The target is a zinc ribbon domain-containing protein from Bacteroidota.

Target sequence: MDKELAKYIIKYYGGLLNDYERKAYQHILSMSKLGWRRKNKKLLKAYESKGWISTDPKVLELIKNGTEEFFRITAQRILNDHNEQIFINNCSKCKKLTRTPEARQCRHCGNKWFDESKPE

Starting nanobody: QVQLQESGGGLVQAGGSLRLSCAASGSIFSDSQQGWYRQAPGKQRELVAHSYSAPLNLYADSVKGRFTISRDNAKNTVYLQMNSLKPEDTAVYYCNAAIRRPFPKPKKYWGQGTQVTVSS

Folding the sequences together gives this model.
Amino acid sequence: MDKELAKYIIKYYGGLLNDYERKAYQHILSMSKLGWRRKNKKLLKAYESKGWISTDPKVLELIKNGTEEFFRITAQRILNDHNEQIFINNCSKCKKLTRTPEARQCRHCGNKWFDESKPE
Amino acid sequence: QVQLQESGGGLVQAGGSLRLSCAASGSIFSDSQQGWYRQAPGKQRELVAHSYSAPLNLYADSVKGRFTISRDNAKNTVYLQMNSLKPEDTAVYYCNAAIRRPFPKPKKYWGQGTQVTVSS
Repeated sequence: MDKELAKYIIKYYGGLLNDYERKAYQHILSMSKLGWRRKNKKLLKAYESKGWISTDPKVLELIKNGTEEFFRITAQRILNDHNEQIFINNCSKCKKLTRTPEARQCRHCGNKWFDESKPE
Repeated sequence: QVQLQESGGGLVQAGGSLRLSCAASGSIFSDSQQGWYRQAPGKQRELVAHSYSAPLNLYADSVKGRFTISRDNAKNTVYLQMNSLKPEDTAVYYCNAAIRRPFPKPKKYWGQGTQVTVSS
């Protein structure tokens, strides 16, 4: 699964994360926000007490190989387990992923699809 | 409405090959996404192959290098070439198509399934 597709699934279908995945994603966002300050142990404990980062080994296992691998594995699980709820909105002309599941124009080549009478 | 007709299933010896076909009626095939899923008895349905971005396709790890998804837009047909078949590939194989519409949300269609049985 490529990086752009994984991010698309996590962004628009994030309601389908399981509990450990949700905690892992929050952990990633919080550590990114902290930046260099994540070396401050007192600040980390404050974040942990609020549930913004995790020390749970099951959560840390999900992210041990980095953010991109976490997104890839998690997006693959969501696509496999919840395929009925997911639409991968690729452009029919250039085949690249559009911005959102509801997009009606390709951001890459300008192809548009407004008409529900398109042959289906 | 789109109707999906699967064919090409059957009984085959381990190490053999089969080609599954999924013909779509009444749709513009180039404007849709197709995938192959399978379900063995007592197991969850799993994604096998998905044609979401030409020339890139998504494959389950268990079938990479052995299975190939392809399309014939002139025949409105998607194929699954299955080589080096193993007993663990035994399942009902389902074709899926997602077709975007302006409103409501994109509609998904499933075939009835075709049995693939791989004997040792």

The site comprised a helical stretch around target L79 to Q85, the following loop from I86 to K95, and a further loop region carrying W113 and F114. The starting nanobody rested framework residues Y37, L47 and W110 on the helix, while its CDR3 residues A98, R100 and P106 packed against target F87. Numbering runs sequentially along each chain, not by an antibody scheme, and edited positions are always the nanobody's. All structures and binding effects were computed, not measured, and may be mistaken.

## Mutant 1: positions 52 and 105

Y to L at position 52, with K to G at position 105, was predicted to improve binding. The CDR2 tyrosine had packed against target L5 and I88 and hydrogen-bonded to D2 and N90, whereas leucine only lay against N90. Neither residue at 105 made a steady contact, so the contacts did not explain the gain. This became the current lead.

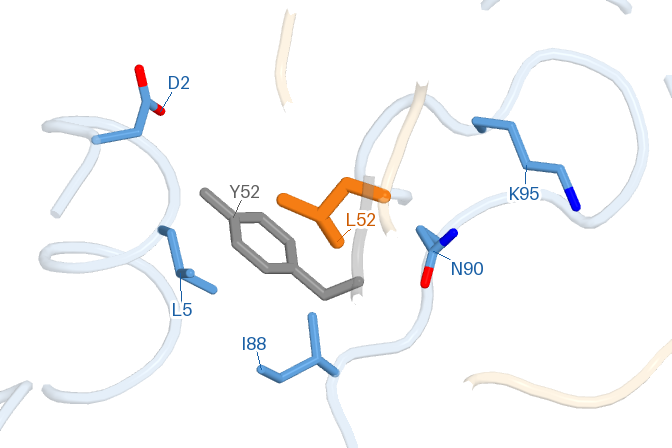
Y to L at position 52, with the old side chain gray, the new one orange, and target D2, L5, I88 and N90 blue. Only one of the repeated predictions is pictured each time, with dashes for its possible hydrogen bonds; the discussion ignores those that don't recur across predictions.

## Mutant 2: positions 53 and 103

S to A at position 53 and F to Y at position 103 were computed to be neutral. Alanine packed against target K95 as serine had, and position 103 lost only a glancing contact with target E120. Neither edit was kept.

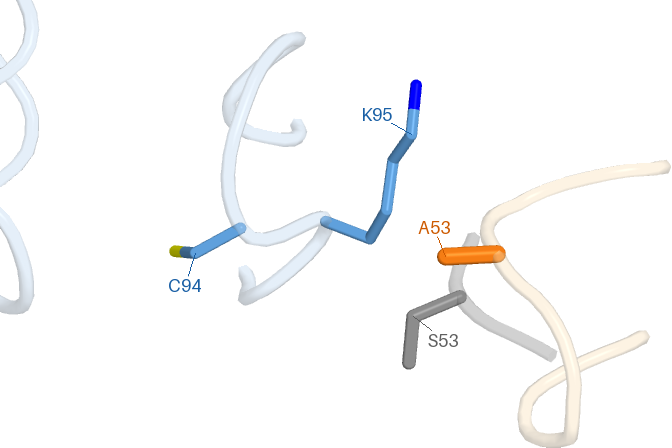
S to A at position 53, with target C94 and K95.

## Mutant 3: positions 30 and 100

S to R at position 30, with R to F at position 100, was predicted to impair binding severely. Binder S30 had only grazed the surface, but R100 had lain against target F87, W113 and F114 and hydrogen-bonded to N89 and the N90 backbone. That made position 100 the likelier cause, though the mutant could not be placed reliably. It was dropped.

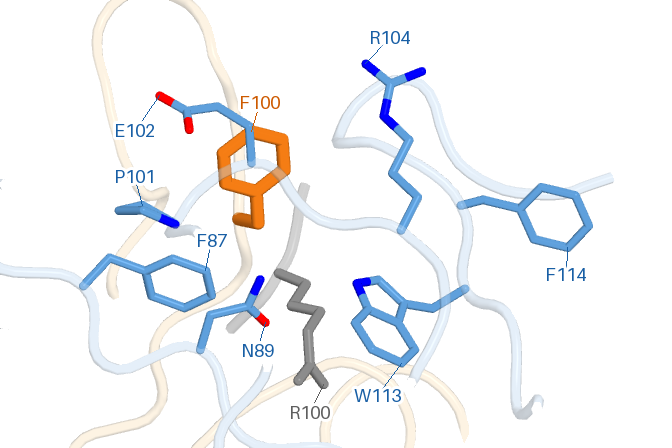
R to F at position 100, with target F87, N89, W113 and F114.

## Mutant 4: positions 33 and 100

Q to N at position 33 and R to G at position 100 were computed to be strongly unfavorable. No trustworthy complex emerged. The glutamine had hydrogen-bonded to the target backbone at I88 and N90, which a shorter amide might not reach, and glycine removed the side chain covering the target's aromatic residues. The current lead stood.

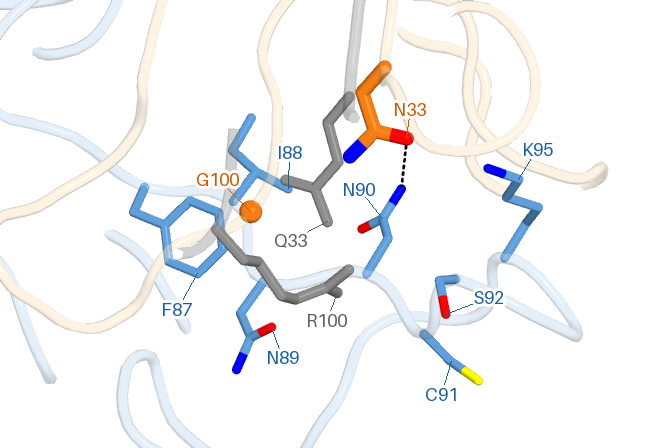
Q to N at position 33 and R to G at position 100, with target F87 through S92.

## Mutant 5: positions 98 and 106

A to K at position 98, with P to F at position 106, was predicted to improve binding. Both original residues had contacted only target F87. Lysine added hydrogen bonds to target N83 and the backbone of N83 and I86, while phenylalanine spread across Q85, I86 and F87. An amine on a long arm suits exposed carbonyls, and a ring covers more surface than proline, so either could have helped.

The nanobody also shifted: its R45 formed a salt bridge with target E84, its L52 met target L79, and its Q33 released target N90. Both edits were carried forward.

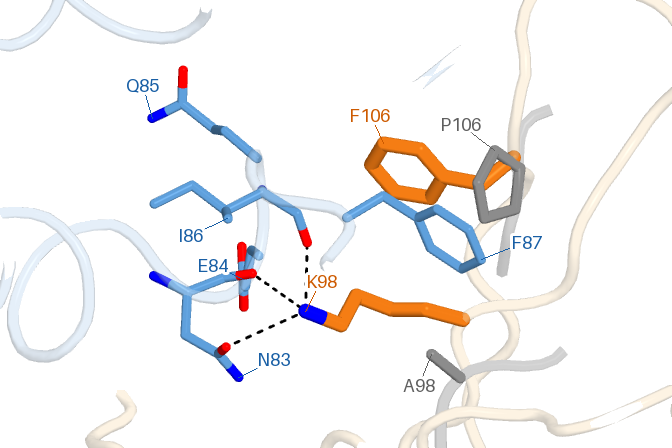
A to K at position 98 and P to F at position 106, with target N83 through F87.

## Mutant 6: positions 98 and 102

K to R at position 98 and P to G at position 102 were computed to be highly unfavorable, leaving no dependable pose. Arginine's broad tip may not have fitted between target N83 and I86, or glycine may have loosened CDR3 where proline had rested on target F114. Both were discarded.

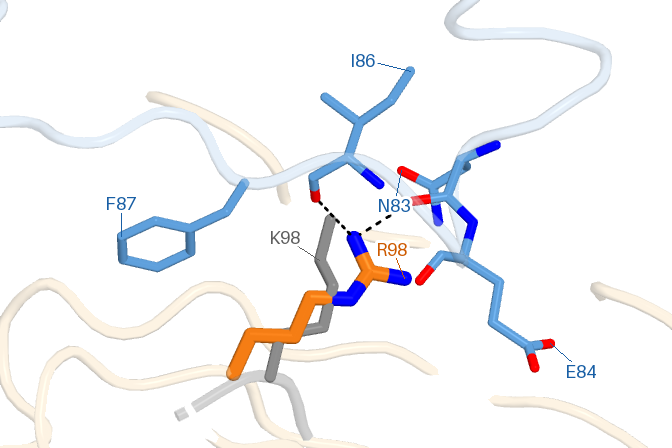
K to R at position 98, with target N83, I86 and F87.

## Mutant 7: positions 31 and 52

D to I at position 31, with L to S at position 52, was predicted to impair binding and was not kept. Isoleucine lost the aspartate's contact with target S92. Serine gave up the leucine's packing against target L79 and only brushed I88 and N90, suggesting a cost in hydrophobic contact.

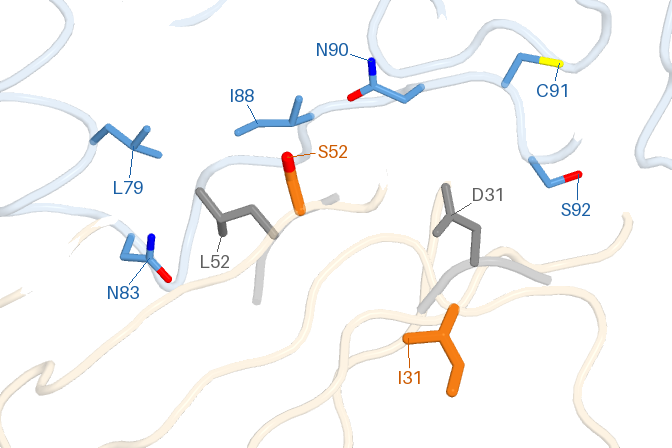
L to S at position 52 and D to I at position 31, with target L79, I88, N90 and S92.

## Mutant 8: positions 31 and 103

D to N at position 31 and F to D at position 103 left predicted binding about the same. Asparagine still skimmed target S92, and the new aspartate just reached target R104, where phenylalanine had held no steady contact. Little at the interface changed, and the current lead remained.

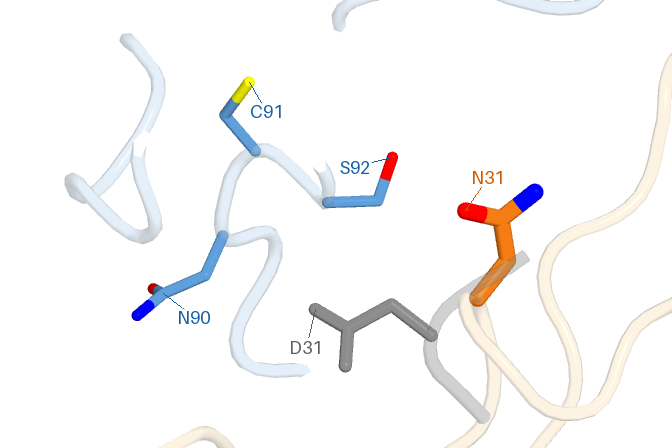
D to N at position 31, with target N90, C91 and S92.

## Mutant 9: positions 33 and 101

Q to I at position 33, with R to Y at position 101, was predicted to impair binding greatly. The pose was uncertain and the mutant was dropped. Isoleucine cannot reproduce glutamine's hydrogen bond to the target I88 backbone, a likelier loss than the arginine's faint contact with target F114.

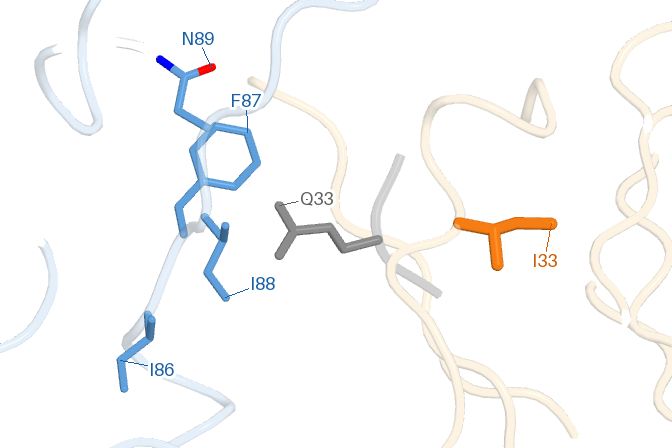
Q to I at position 33, with target I86 through N89.

## Mutant 10: positions 50 and 53

H to N at position 50 and S to V at position 53 were computed to make little difference. Asparagine hydrogen-bonded to target N83, where histidine had packed. Valine lost serine's hydrogen bond to target N90 but lay against N90 and K95. Gains and losses may have cancelled, and neither edit was retained.

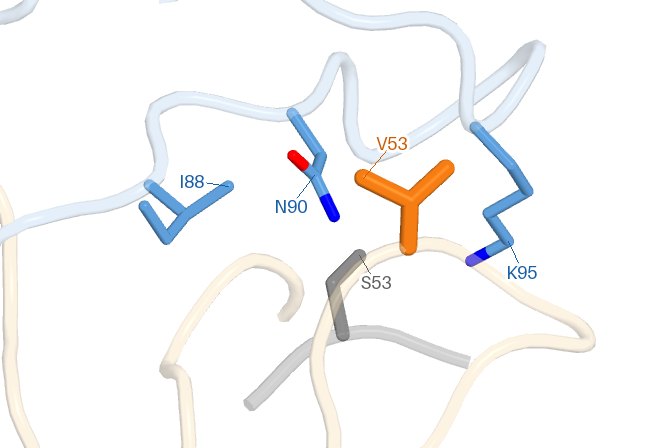
S to V at position 53, with target I88, N90 and K95.

## Mutant 11: positions 58 and 98

L to G at position 58, with K to S at position 98, was computed to be unfavorable. Glycine lost the leucine's packing against target L79, N80 and N83. Serine still touched target F87 but made none of lysine's hydrogen bonds. The nanobody shifted, plausibly because both edits loosened its hold around the helix. The current lead was unchanged.

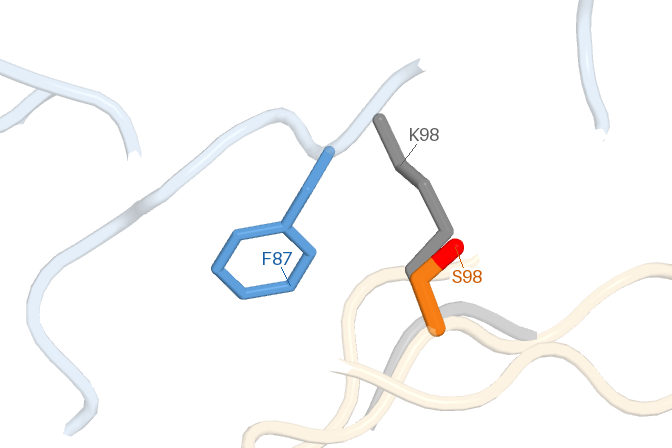
K to S at position 98, with target F87 and the old binder laid onto the new pose.

## Mutant 12: positions 56 and 101

L to N at position 56 and R to K at position 101 had no clear effect on predicted binding and were not kept. Asparagine lost a marginal contact with target L5, while lysine grazed target F114 as arginine had. Binder S53 also let go of target N90, at no apparent net cost.

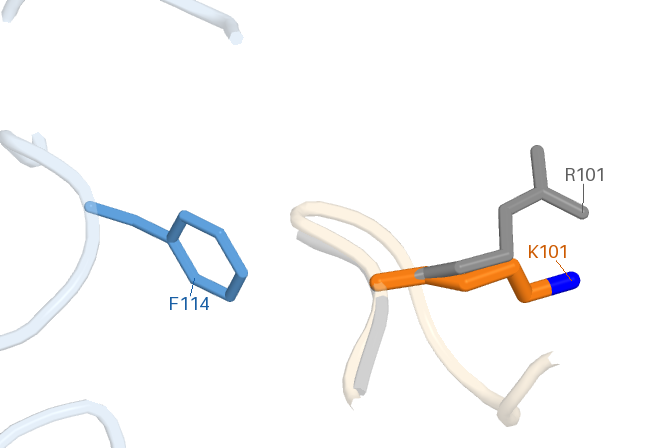
R to K at position 101, with target F114.

## Mutant 13: positions 33 and 53

Q to Y at position 33, with S to L at position 53, was predicted to impair binding sharply. Tyrosine hydrogen-bonded to the target backbone at N90 instead of I88, and leucine touched N90 without serine's hydrogen bond. The pose moved, and binder L52 and L58 lost contacts with the helix, perhaps displaced by the added bulk. The mutant was set aside.

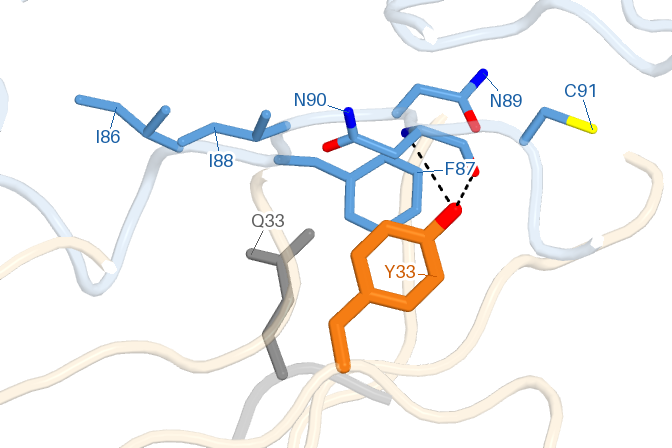
Q to Y at position 33, with target F87, I88 and N90.

## Mutant 14: positions 100 and 102

R to I at position 100 and P to R at position 102 were computed to be favorable. Isoleucine gave up the hydrogen bonds to target N89 and N90 but kept F87, W113 and F114 and added R104. The new arginine packed against target F114 as proline had, and the binder backbone at 101, 102 and 105 now hydrogen-bonded to target R104. Removing the charge at 100 may have let that target arginine approach. This became the current lead.

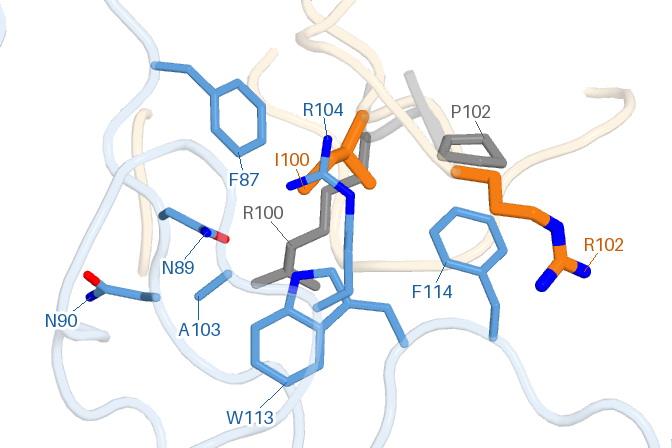
R to I at position 100 and P to R at position 102, with target F87, R104, W113 and F114.

## Mutant 15: positions 53 and 100

S to P at position 53, with I to L at position 100, was predicted to leave binding much as it was. Proline traded a hydrogen bond to target N90 for packing against I88. Leucine lost target F114 but held F87, R104 and W113, suggesting that either aliphatic shape could serve. The current lead stayed.

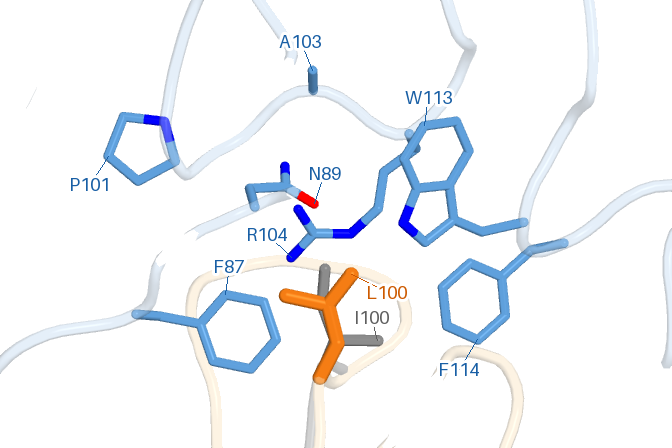
I to L at position 100, with target F87, R104, W113 and F114.

## Mutant 16: positions 50 and 105

H to P at position 50 and G to R at position 105 were computed to be very unfavorable and were dropped. Histidine had packed against target N83, and the glycine backbone had hydrogen-bonded to target E102 and R104. In the shifted pose, neither replacement held a contact. Adding proline and removing glycine both restrict backbone shape, a possible cause.

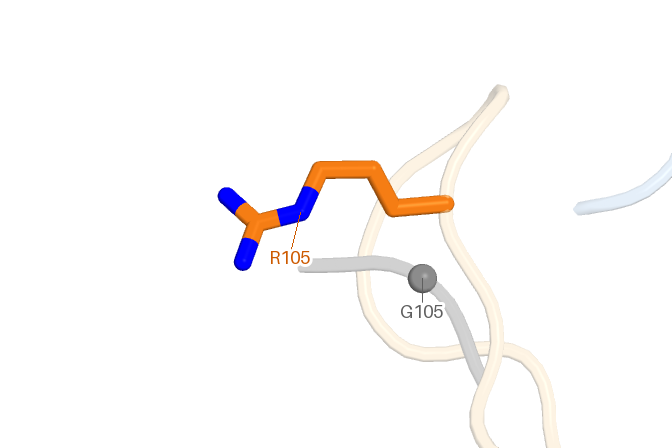
G to R at position 105, with the old binder laid onto the new pose.

## Mutant 17: positions 53 and 98

S to D at position 53, with K to V at position 98, was predicted to impair binding heavily and gave no credible pose. Valine could not supply lysine's hydrogen bonds to target N83 and I86, though a new charge beside target N90 may also have hurt. Neither edit was kept.

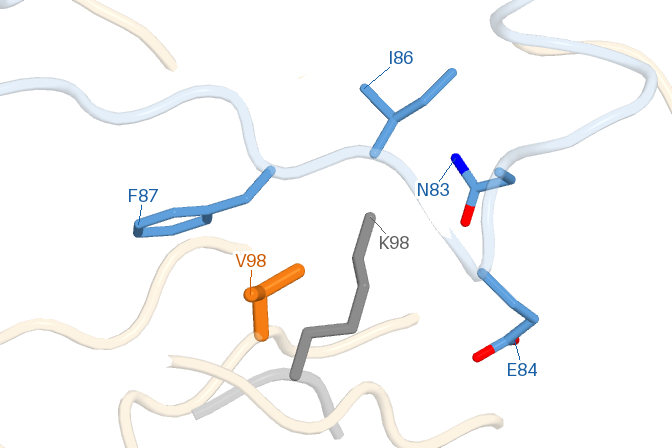
K to V at position 98, with target N83, I86 and F87.

## Mutant 18: positions 29 and 58

F to L at position 29 and L to M at position 58 were computed to be strongly unfavorable. Position 29 lost its packing against target F114, and methionine kept target L79 but not N83. Shape may have mattered beyond hydrophobicity, although these modest losses only partly explained so large an effect. The current lead stood.

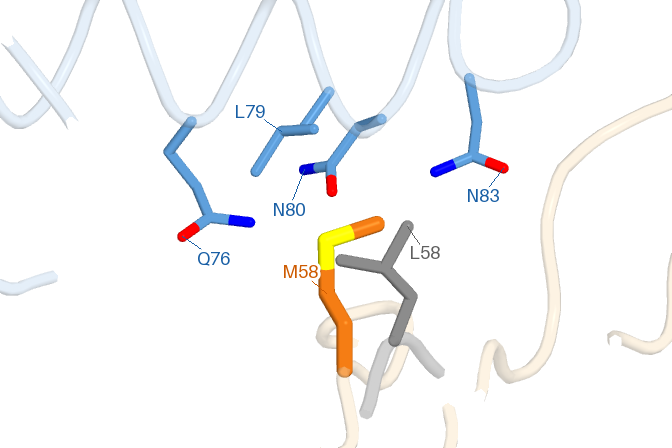
L to M at position 58, with target L79, N80 and N83.

## Mutant 19: positions 30 and 104

S to H at position 30, with P to S at position 104, was predicted to improve binding. Where serine had only skimmed target S92, histidine packed against C91, S92 and W113 and hydrogen-bonded to S92 and the N90 backbone. Its polar ring seemed suited to this mixed surface, and neighboring binder D31 also gained hydrogen bonds to target S92. At 104, serine turned proline's faint contact with target E102 into a hydrogen bond. Both edits were kept.

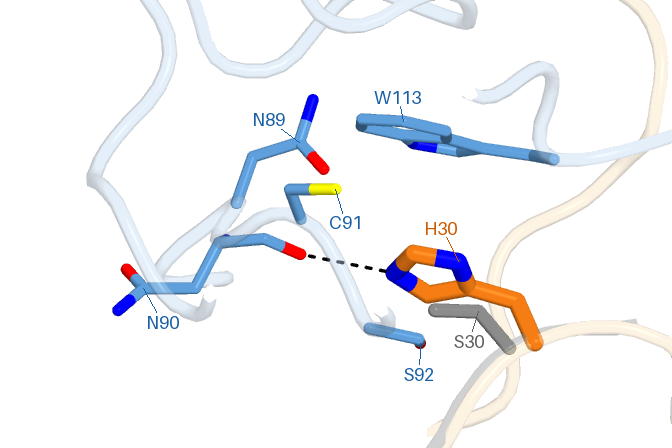
S to H at position 30, with target N90, C91, S92 and W113.

## What this target wants

Mutant 19 was the best design overall, with a confidently modelled interface and far better predicted binding than the start. It combined the edits of mutants 1, 5, 14 and 19.

Final sequence: QVQLQESGGGLVQAGGSLRLSCAASGSIFHDSQQGWYRQAPGKQRELVAHSLSAPLNLYADSVKGRFTISRDNAKNTVYLQMNSLKPEDTAVYYCNAKIIRRFSGFKKYWGQGTQVTVSS

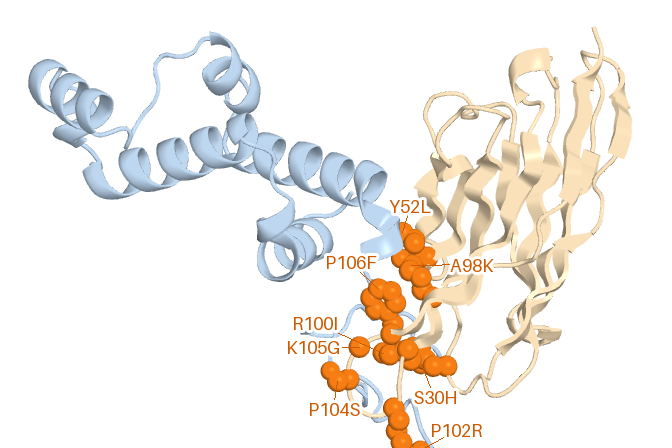
The final complex, with the target pale blue, the nanobody pale orange and side chains differing from the start as orange spheres.

The predictions favored a binder that surrounded target F87 and hydrogen-bonded to the nearby backbone, using glutamine at 33, lysine at 98 and phenylalanine at 106. They favored isoleucine or leucine at 100 against the target's aromatic patch, with phenylalanine at 29 and arginine at 102 on target F114. Toward the edges, they favored histidine at 30 beside target S92, serine at 104 and glycine at 105 along the loop bearing target E102 and R104, and leucines at 52 and 58 on the helix. Binder R45 and K108 supplied positive charges for target E84.

Because edits came in pairs, these individual preferences remained inferences. Position 103 tolerated change, as did 53 with alanine, valine or proline. The predictions disfavored every mutant that replaced binder Q33, L58 or K98, even conservatively, as well as those with phenylalanine or glycine at 100, serine at 52, or proline at 50 together with arginine at 105.